Reading a Minibinder Interface, One Mutation at a Time

The target is an ASCH domain-containing protein from the Terrabacteria group: MSVRQPWAYAILRLGKDVENRANRKGQDAARKQFAHTGPLLIHASTRTAGPEAWREIERLAPGHPLPALGGSDPATQLGAVIGIVTVHTVHTADACSNSRDDYGYCSRWAQPDAAHLMLTQPRVLAHPIYLPGRLGLWSITDALTLAAISRELA

The starting design is a 79-residue minibinder: GEDDSVDDLENIPSVTVEIVRDGDYVMVRVVVRDRDGDSAEVEMWVSTKSLTSPEDLAEVVLAAFRAALALLRRARRRR

Structure prediction before any mutation:
């Protein structure tokens, strides 16, 4: 799944345990589009998010110095598979049942009007695997790319 | 790495860098092209507040260029 930096870094290094996905047809359409549980590769997009993303990360994870994108940390790269997570559940913001905590949703990272992909077990690849991204939930089918990922995950 | 060979130097990429300021933001786009018509593009948005020196902007351009070049090298290997 392609994620724009710095959100991919936040997933892998800052404990961002929810990925928010919207659809023009509503939250239930987003939930159906991103219906997946189990292992999920995090691909960093070739395009970054806007500056509002940096402000929001500073607000949600204060006191963490944010590294320069594309620097020495593999989790800061672009245009590459940079990590893996486990998705353990997917629900809509309207169906979110954990609103009794300080967050109002299942996580401080959760947003309204979205599907919430609940993430665990973030792992950074030591060596990024460069490939073009795609919209939505997509599969890697290239045998050389799959072999490179398998070596990184072993 | 493995792809800094003499062959890569002989196929010197064409590089286009576009830098656009839009209010509090700067967009940096790098496009790398080879002689065979393959290309790769990376686009980074950064806050002007994080660009306190020319070196900060140079690091952004370099990051985009490195990613674009890695994608172009991948495309060439798949030929």
């Amino acid at each position: 799944m392609s994620v724009r930096q710095p959100w991919a870094y936040a997933i892998l290094r800052l404990g961002k345990d929810v990925e928010n996905r919207a659809n023009r047809k509503g939250q239930d359409a987003a939930r159906k589009q991103f219906a997946h549980t189990g292992p999920l590769l995090i691909h960093a997009s070739t395009r970054t998010a806007g500056p509002e993303a940096w402000r929001e990360i500073e607000r949600l994870a204060p006191g963490h110095p944010l590294p320069a994108l594309g620097g020495s940390d593999p989790a800061t790269q672009l245009g590459a598979v940079i990590g893996i997570v486990t998705v353990h559940t997917v629900h809509t913001a309207d169906a979110c049942s954990n609103s009794r905590d300080d967050y109002g949703y299942c996580s401080r990272w959760a947003q309204p009007d979205a599907a919430h992909l609940m993430l665990t077990q973030p792992r950074v690849l030591a060596h990024p695997i460069y490939l073009p991204g795609r919209l939505g939930l997509w599969s890697i089918t290239d045998a050389l790319t799959l072999a490179a990922i398998s070596r990184e995950l072993a | 790495g493995e792809d800094d060979s003499v062959d890569d130097l002989e196929n010197i990429p064409s590089v286009t860098v576009e830098i656009v300021r839009d209010g509090d933001y700067v967009m940096v786009r790098v496009v790398v092209r080879d002689r065979d018509g393959d290309s790769a593009e990376v686009e980074m948005w950064v806050s002007t507040k994080s660009l306190t020196s020319p070196e900060d902007l140079a690091e952004v351009v370099l990051a985009a260029f490195r990613a674009a070049l890695a994608l172009l090298r991948r495309a060439r290997r798949r030929r």

The site consists mostly of target loops. The binder's third strand pairs with the backbone at target Thr46 and Thr48, while its second helix lies across target Leu78, Gly79 and Tyr130. Nothing here is measured in a lab: every structure and outcome is a computer prediction. Each variant is compared with the working design, the best so far, beginning with the starting sequence.

Problem: Binder Val42, in the third strand, rests against target Thr46 and Leu78. If Val42 to Thr were made, would predicted binding suffer?

Solution: Yes, it would. No reliable bound arrangement emerges. Threonine swaps a methyl for a hydroxyl, which probably suits the greasy leucine poorly.

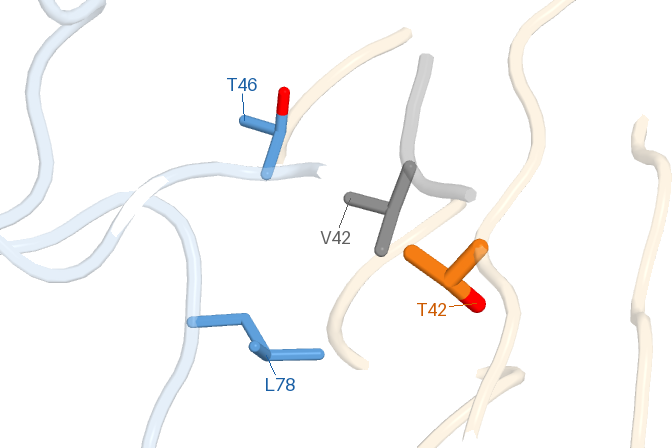
Val42 to Thr near target Thr46 and Leu78, with the old side chain gray, the new one orange and target residues blue. Throughout, dashed lines are the polar contacts of just the one model drawn; the discussion ignores those that don't recur across predictions.

Problem: Binder Ala63, in the second helix, touches target Gly70. Would Ala63 to Phe make a stronger or weaker candidate?

Solution: Weaker, the prediction suggests. The complex becomes uncertain, perhaps because a ring cannot fit so near the target's backbone.

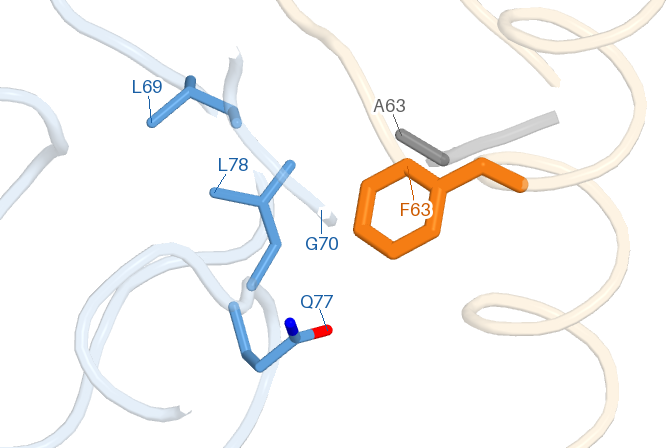
Ala63 to Phe near target Leu69, Gly70 and Leu78.

Problem: Binder Met44, in the third strand, nestles among target Thr48, Leu69 and Leu78. What does Met44 to Tyr do to predicted affinity?

Solution: It lowers it. No convincing complex forms. Flexible methionine can likely mold itself to the leucines as a rigid, polar-tipped ring cannot.

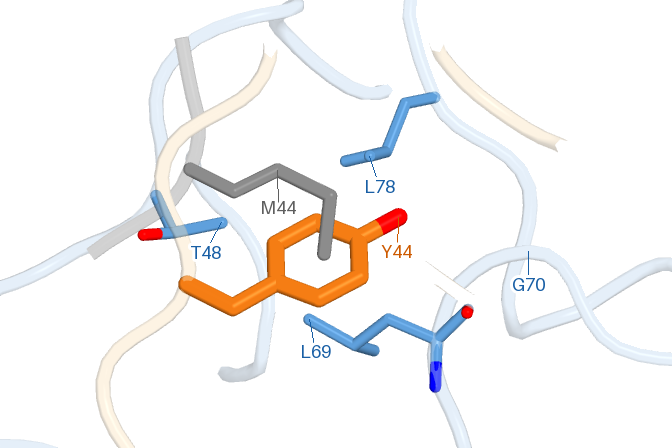
Met44 to Tyr near target Thr48, Leu69 and Leu78.

Problem: Binder Glu43 makes backbone hydrogen bonds with target Thr46 and Thr48 and leans on target Arg47. Would Glu43 to Tyr hurt modelled binding?

Solution: No, it would hold steady, so glutamate stays. Tyrosine keeps these contacts, as might be expected when the backbone supplies the hydrogen bonds. Changes elsewhere, including a salt bridge from binder Lys49 to target Glu58, bring no net benefit.

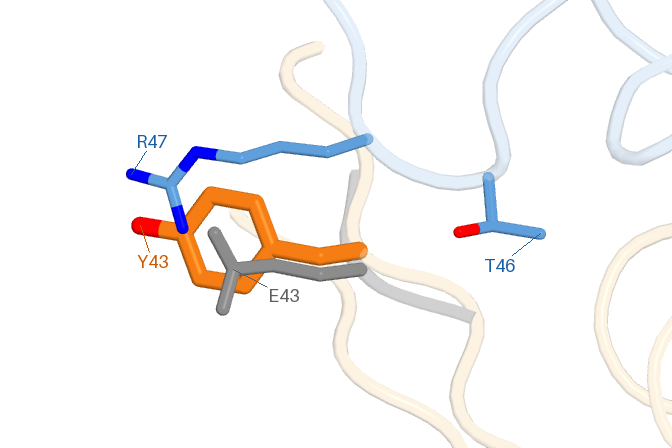
Glu43 to Tyr near target Thr46 and Arg47.

Problem: Binder Leu71, in the second helix, contacts target Gly79, Tyr130, Leu131 and Pro132. Is Leu71 to Tyr a stronger or weaker candidate?

Solution: Weaker, as modelled. The binder finds no dependable placement. This largely nonpolar hollow may be too tight for tyrosine.

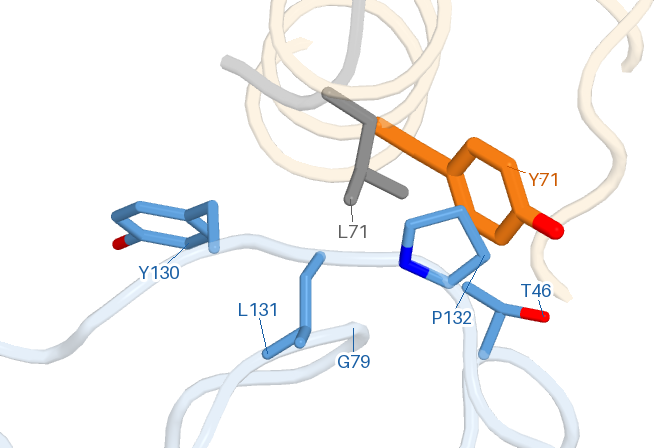
Leu71 to Tyr near target Gly79, Tyr130, Leu131 and Pro132.

Problem: Binder Glu43 lies in the paired strand beside target Arg47. What does Glu43 to Lys do to computed affinity?

Solution: It lowers it, leaving the docking uncertain. Since neutral tyrosine is tolerated, the likely trouble is repulsion between lysine and arginine.

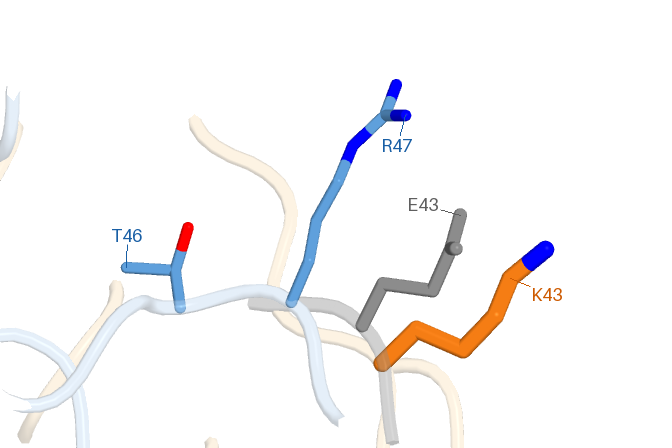
Glu43 to Lys near target Thr46 and Arg47.

Problem: Binder Ser47, late in the third strand, has no lasting contact with the target. If Ser47 to Pro were made, would predicted binding suffer?

Solution: No, it would improve greatly, and this variant becomes the working design. Proline settles against target Trp54 and Leu66, and binder Lys49 forms a salt bridge with target Glu58. The compact ring probably adds nonpolar contact while stiffening the strand's end.

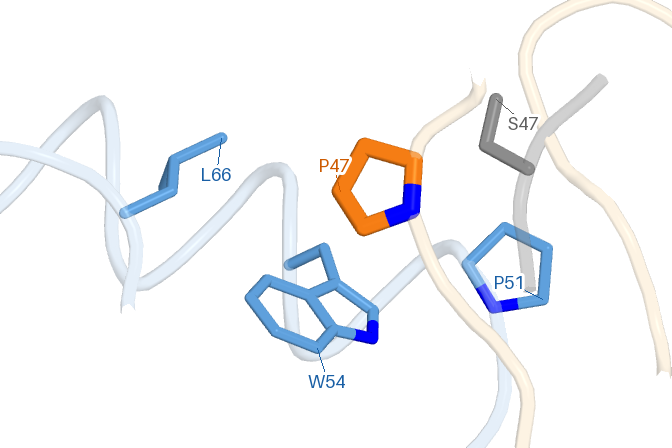
Ser47 to Pro near target Pro51, Trp54 and Leu66.

Problem: Binder Ala70, in the second helix, sits against target Tyr130. Would Ala70 to Leu make a stronger or weaker candidate?

Solution: Weaker, by prediction. Leucine also reaches target Gly79, but the binder shifts, losing the backbone bond between its Glu43 and target Thr46. The added bulk seems to disturb the strand pairing.

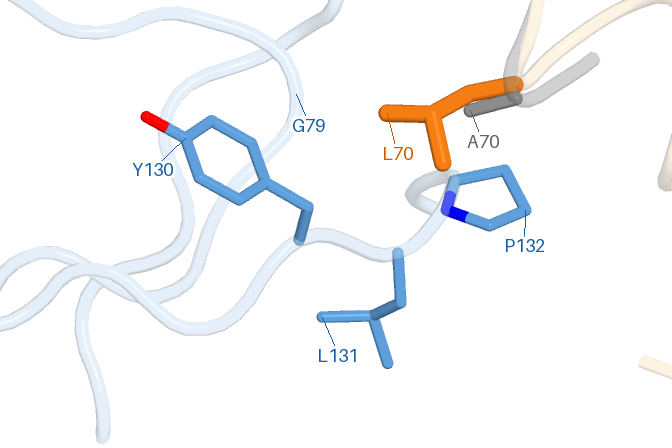
Ala70 to Leu near target Gly79 and Tyr130, with the old binder overlaid on the new pose.

Problem: Binder Arg74, in the second helix, touches target Leu131, forms a salt bridge with target Asp142 and hydrogen-bonds to target Thr145. What does Arg74 to Ala do to predicted affinity?

Solution: It raises it, and the mutation joins the working design. Alanine contacts target Tyr130, whose backbone gains a hydrogen bond from binder Arg78. The smaller residue may let the helix seat better, outweighing the lost polar contacts.

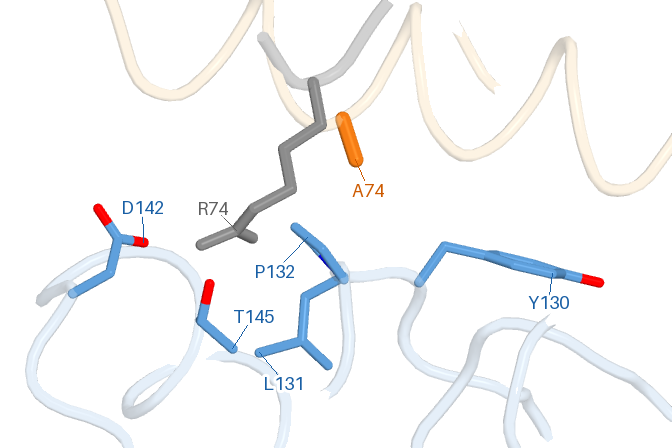
Arg74 to Ala near target Tyr130, Leu131, Asp142 and Thr145.

Problem: Binder Tyr25, in the second strand, now touches target Pro51 and Trp54. Would Tyr25 to Phe harm computed binding?

Solution: No, it would be about the same, and tyrosine stays. Phenylalanine keeps both contacts, so the hydroxyl appears dispensable.

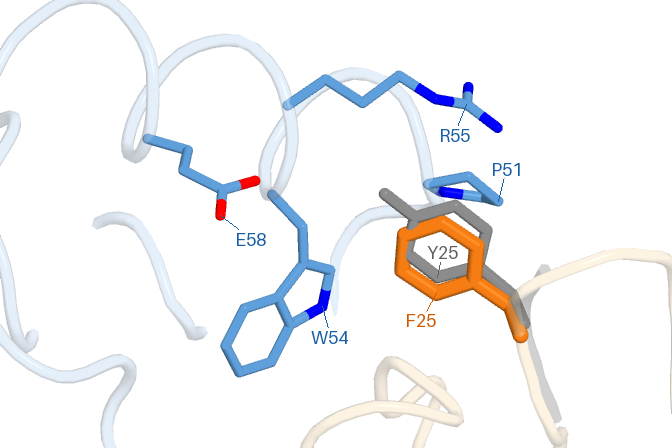
Tyr25 to Phe near target Pro51 and Trp54.

Problem: Binder Ala63 still touches target Gly70. With Pro47 and Ala74 now in the binder, is Ala63 to Phe a stronger or weaker candidate?

Solution: Much weaker, the prediction says. Again no trustworthy complex appears, suggesting that there is still no room for a ring.

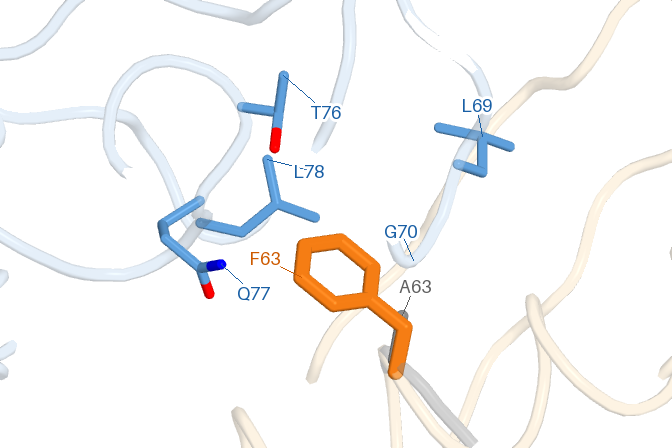
Ala63 to Phe near target Leu69, Gly70 and Leu78.

Problem: Binder Pro47 rests on target Trp54 and Leu66. What does Pro47 to Ile do to modelled affinity?

Solution: It lowers it. Isoleucine keeps only the tryptophan contact, and binder Trp45 loses its backbone hydrogen bond to target Trp54. Proline's shape evidently offers something beyond greasiness.

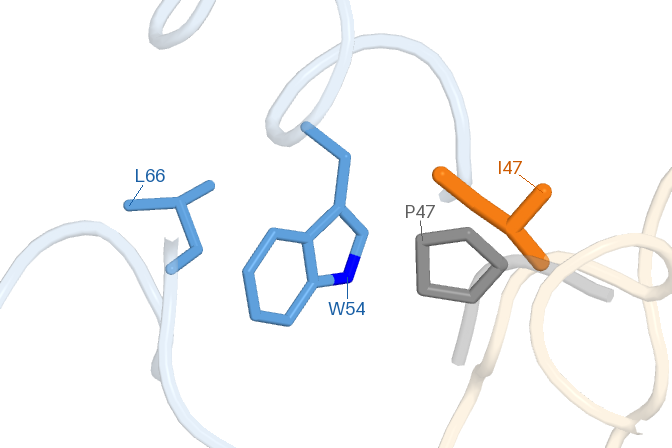
Pro47 to Ile near target Trp54 and Leu66.

Problem: Binder Glu2, in the N-terminal loop, makes no persistent target contact. If Glu2 to Asn were made, would predicted binding suffer?

Solution: No, it would hold steady, and the mutation is not kept. Asparagine likewise stays clear of the target.

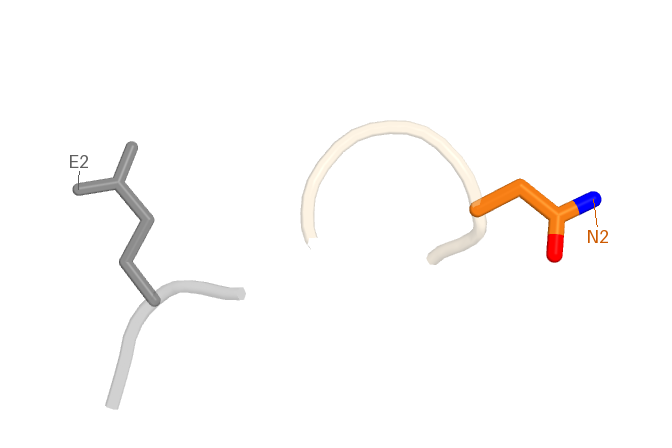
Glu2 to Asn, with the old binder overlaid on the new pose and no target residue near enough to draw.

Problem: Binder Ala70 lies against target Tyr130. Would Ala70 to Phe make a stronger or weaker candidate?

Solution: Weaker, as computed. Phenylalanine touches the same tyrosine, and the contacts alone do not explain the decline. Together with the leucine result, it suggests a preference for a small side chain.

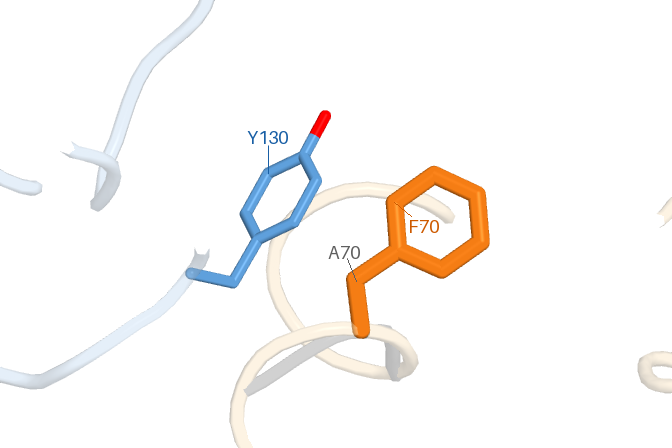
Ala70 to Phe near target Tyr130.

Problem: Binder Ala67, in the second helix, only grazes target Leu78 and Tyr130. What does Ala67 to Val do to predicted affinity?

Solution: It raises it, and valine enters the working design. It sits snugly against both residues, its extra methyl groups probably filling a small nonpolar gap.

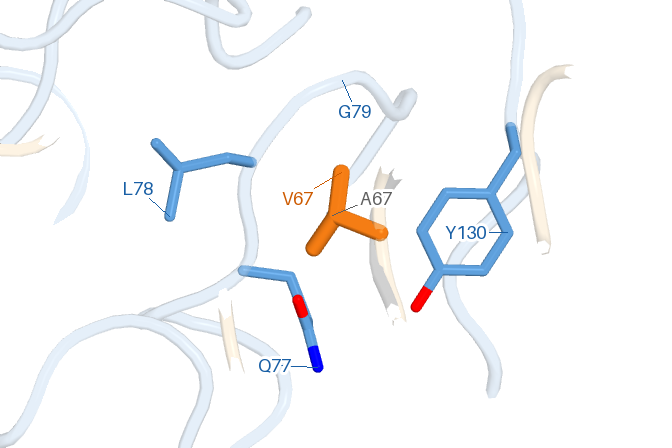
Ala67 to Val near target Leu78 and Tyr130.

Problem: Binder Lys49, in a loop, forms a salt bridge with target Glu58. Would Lys49 to Phe hurt modelled binding?

Solution: Yes, it would. Phenylalanine finds no stable partner, and binder Pro47 slips off target Leu66. Losing the charge pair probably loosens this edge.

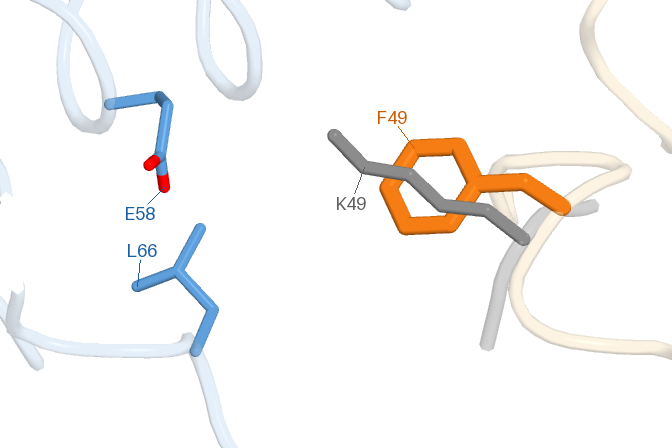
Lys49 to Phe near target Glu58 and Leu66.

Problem: Binder Lys49 again starts out paired with target Glu58. Is Lys49 to Arg a stronger or weaker candidate?

Solution: Neither; it is predicted to be equivalent, so lysine stays. Arginine preserves the salt bridge and also touches target Leu66. Positive charge seems to be what counts.

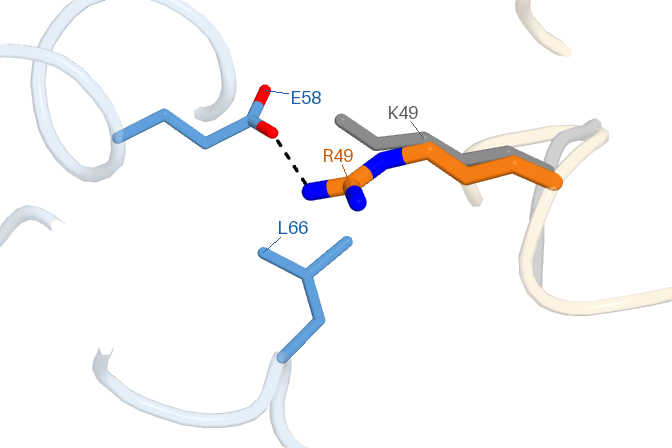
Lys49 to Arg near target Glu58 and Leu66.

Problem: Binder Pro47 contacts target Trp54 and Leu66. What does Pro47 to Tyr do to computed affinity?

Solution: It lowers it. Tyrosine touches target Trp54 and hydrogen-bonds to target Glu58 and the backbone of target Arg55. However, binder Lys49 loses its salt bridge and, as with isoleucine, binder Trp45 loses its bond to target Trp54. The new contacts apparently displace more useful ones.

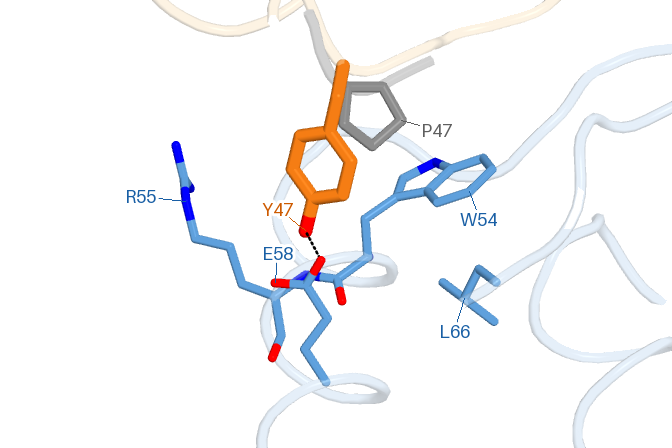
Pro47 to Tyr near target Trp54, Arg55, Glu58 and Leu66.

Problem: Binder Tyr25 now touches target Pro51, Trp54 and Arg55. If Tyr25 to Ser were made, would predicted binding suffer?

Solution: No, it would hold steady, and the working design is unchanged. Serine reaches only target Pro51, and binder Pro47 loses touch with target Leu66, so the ring appears to contribute little.

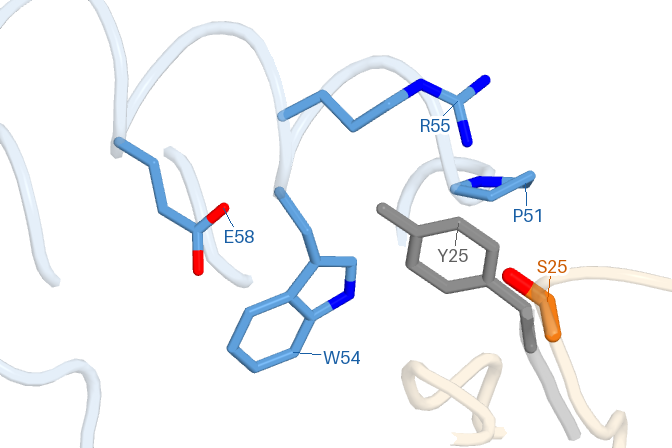
Tyr25 to Ser near target Pro51, Trp54 and Arg55.

The best design overall carries Ser47 to Pro, Arg74 to Ala and Ala67 to Val. It has a confidently modelled interface and is predicted to bind far better than the start: GEDDSVDDLENIPSVTVEIVRDGDYVMVRVVVRDRDGDSAEVEMWVPTKSLTSPEDLAEVVLAAFRVALALLRAARRRR

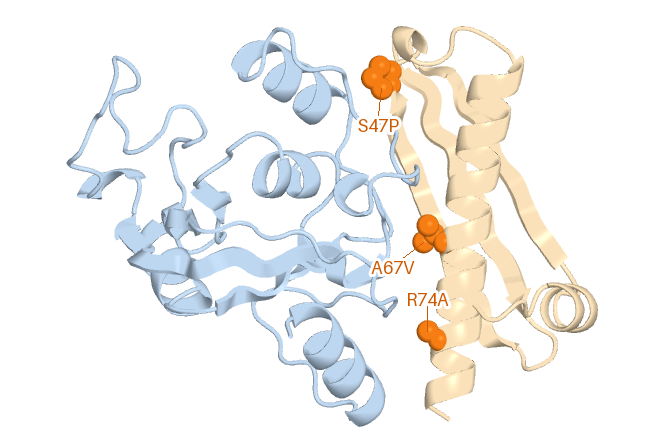
The final complex, with the target pale blue, the binder pale orange and the changed side chains as orange spheres.

Against this target, the predictions favor a binder strand paired with target Thr46 and Thr48, with Met44 reaching the target's leucines and Trp45 bonding through its backbone. At the strand's end, they favor proline at binder position 47 against target Trp54, then lysine or arginine at 49 facing target Glu58. Along the binder helix, the preferred side chains are nonpolar and closely sized: alanine at 63, 70 and 74, with Val67 and Leu71 fitting around target Tyr130. Binder positions 2 and 25 tolerate the changes tried.

The predictions argue against threonine at binder position 42, positive charge at 43 beside target Arg47, tyrosine at 44 or 71, and bulk at 63 or 70. They disfavor added contacts that disturb the binder strand's backbone hydrogen bonds.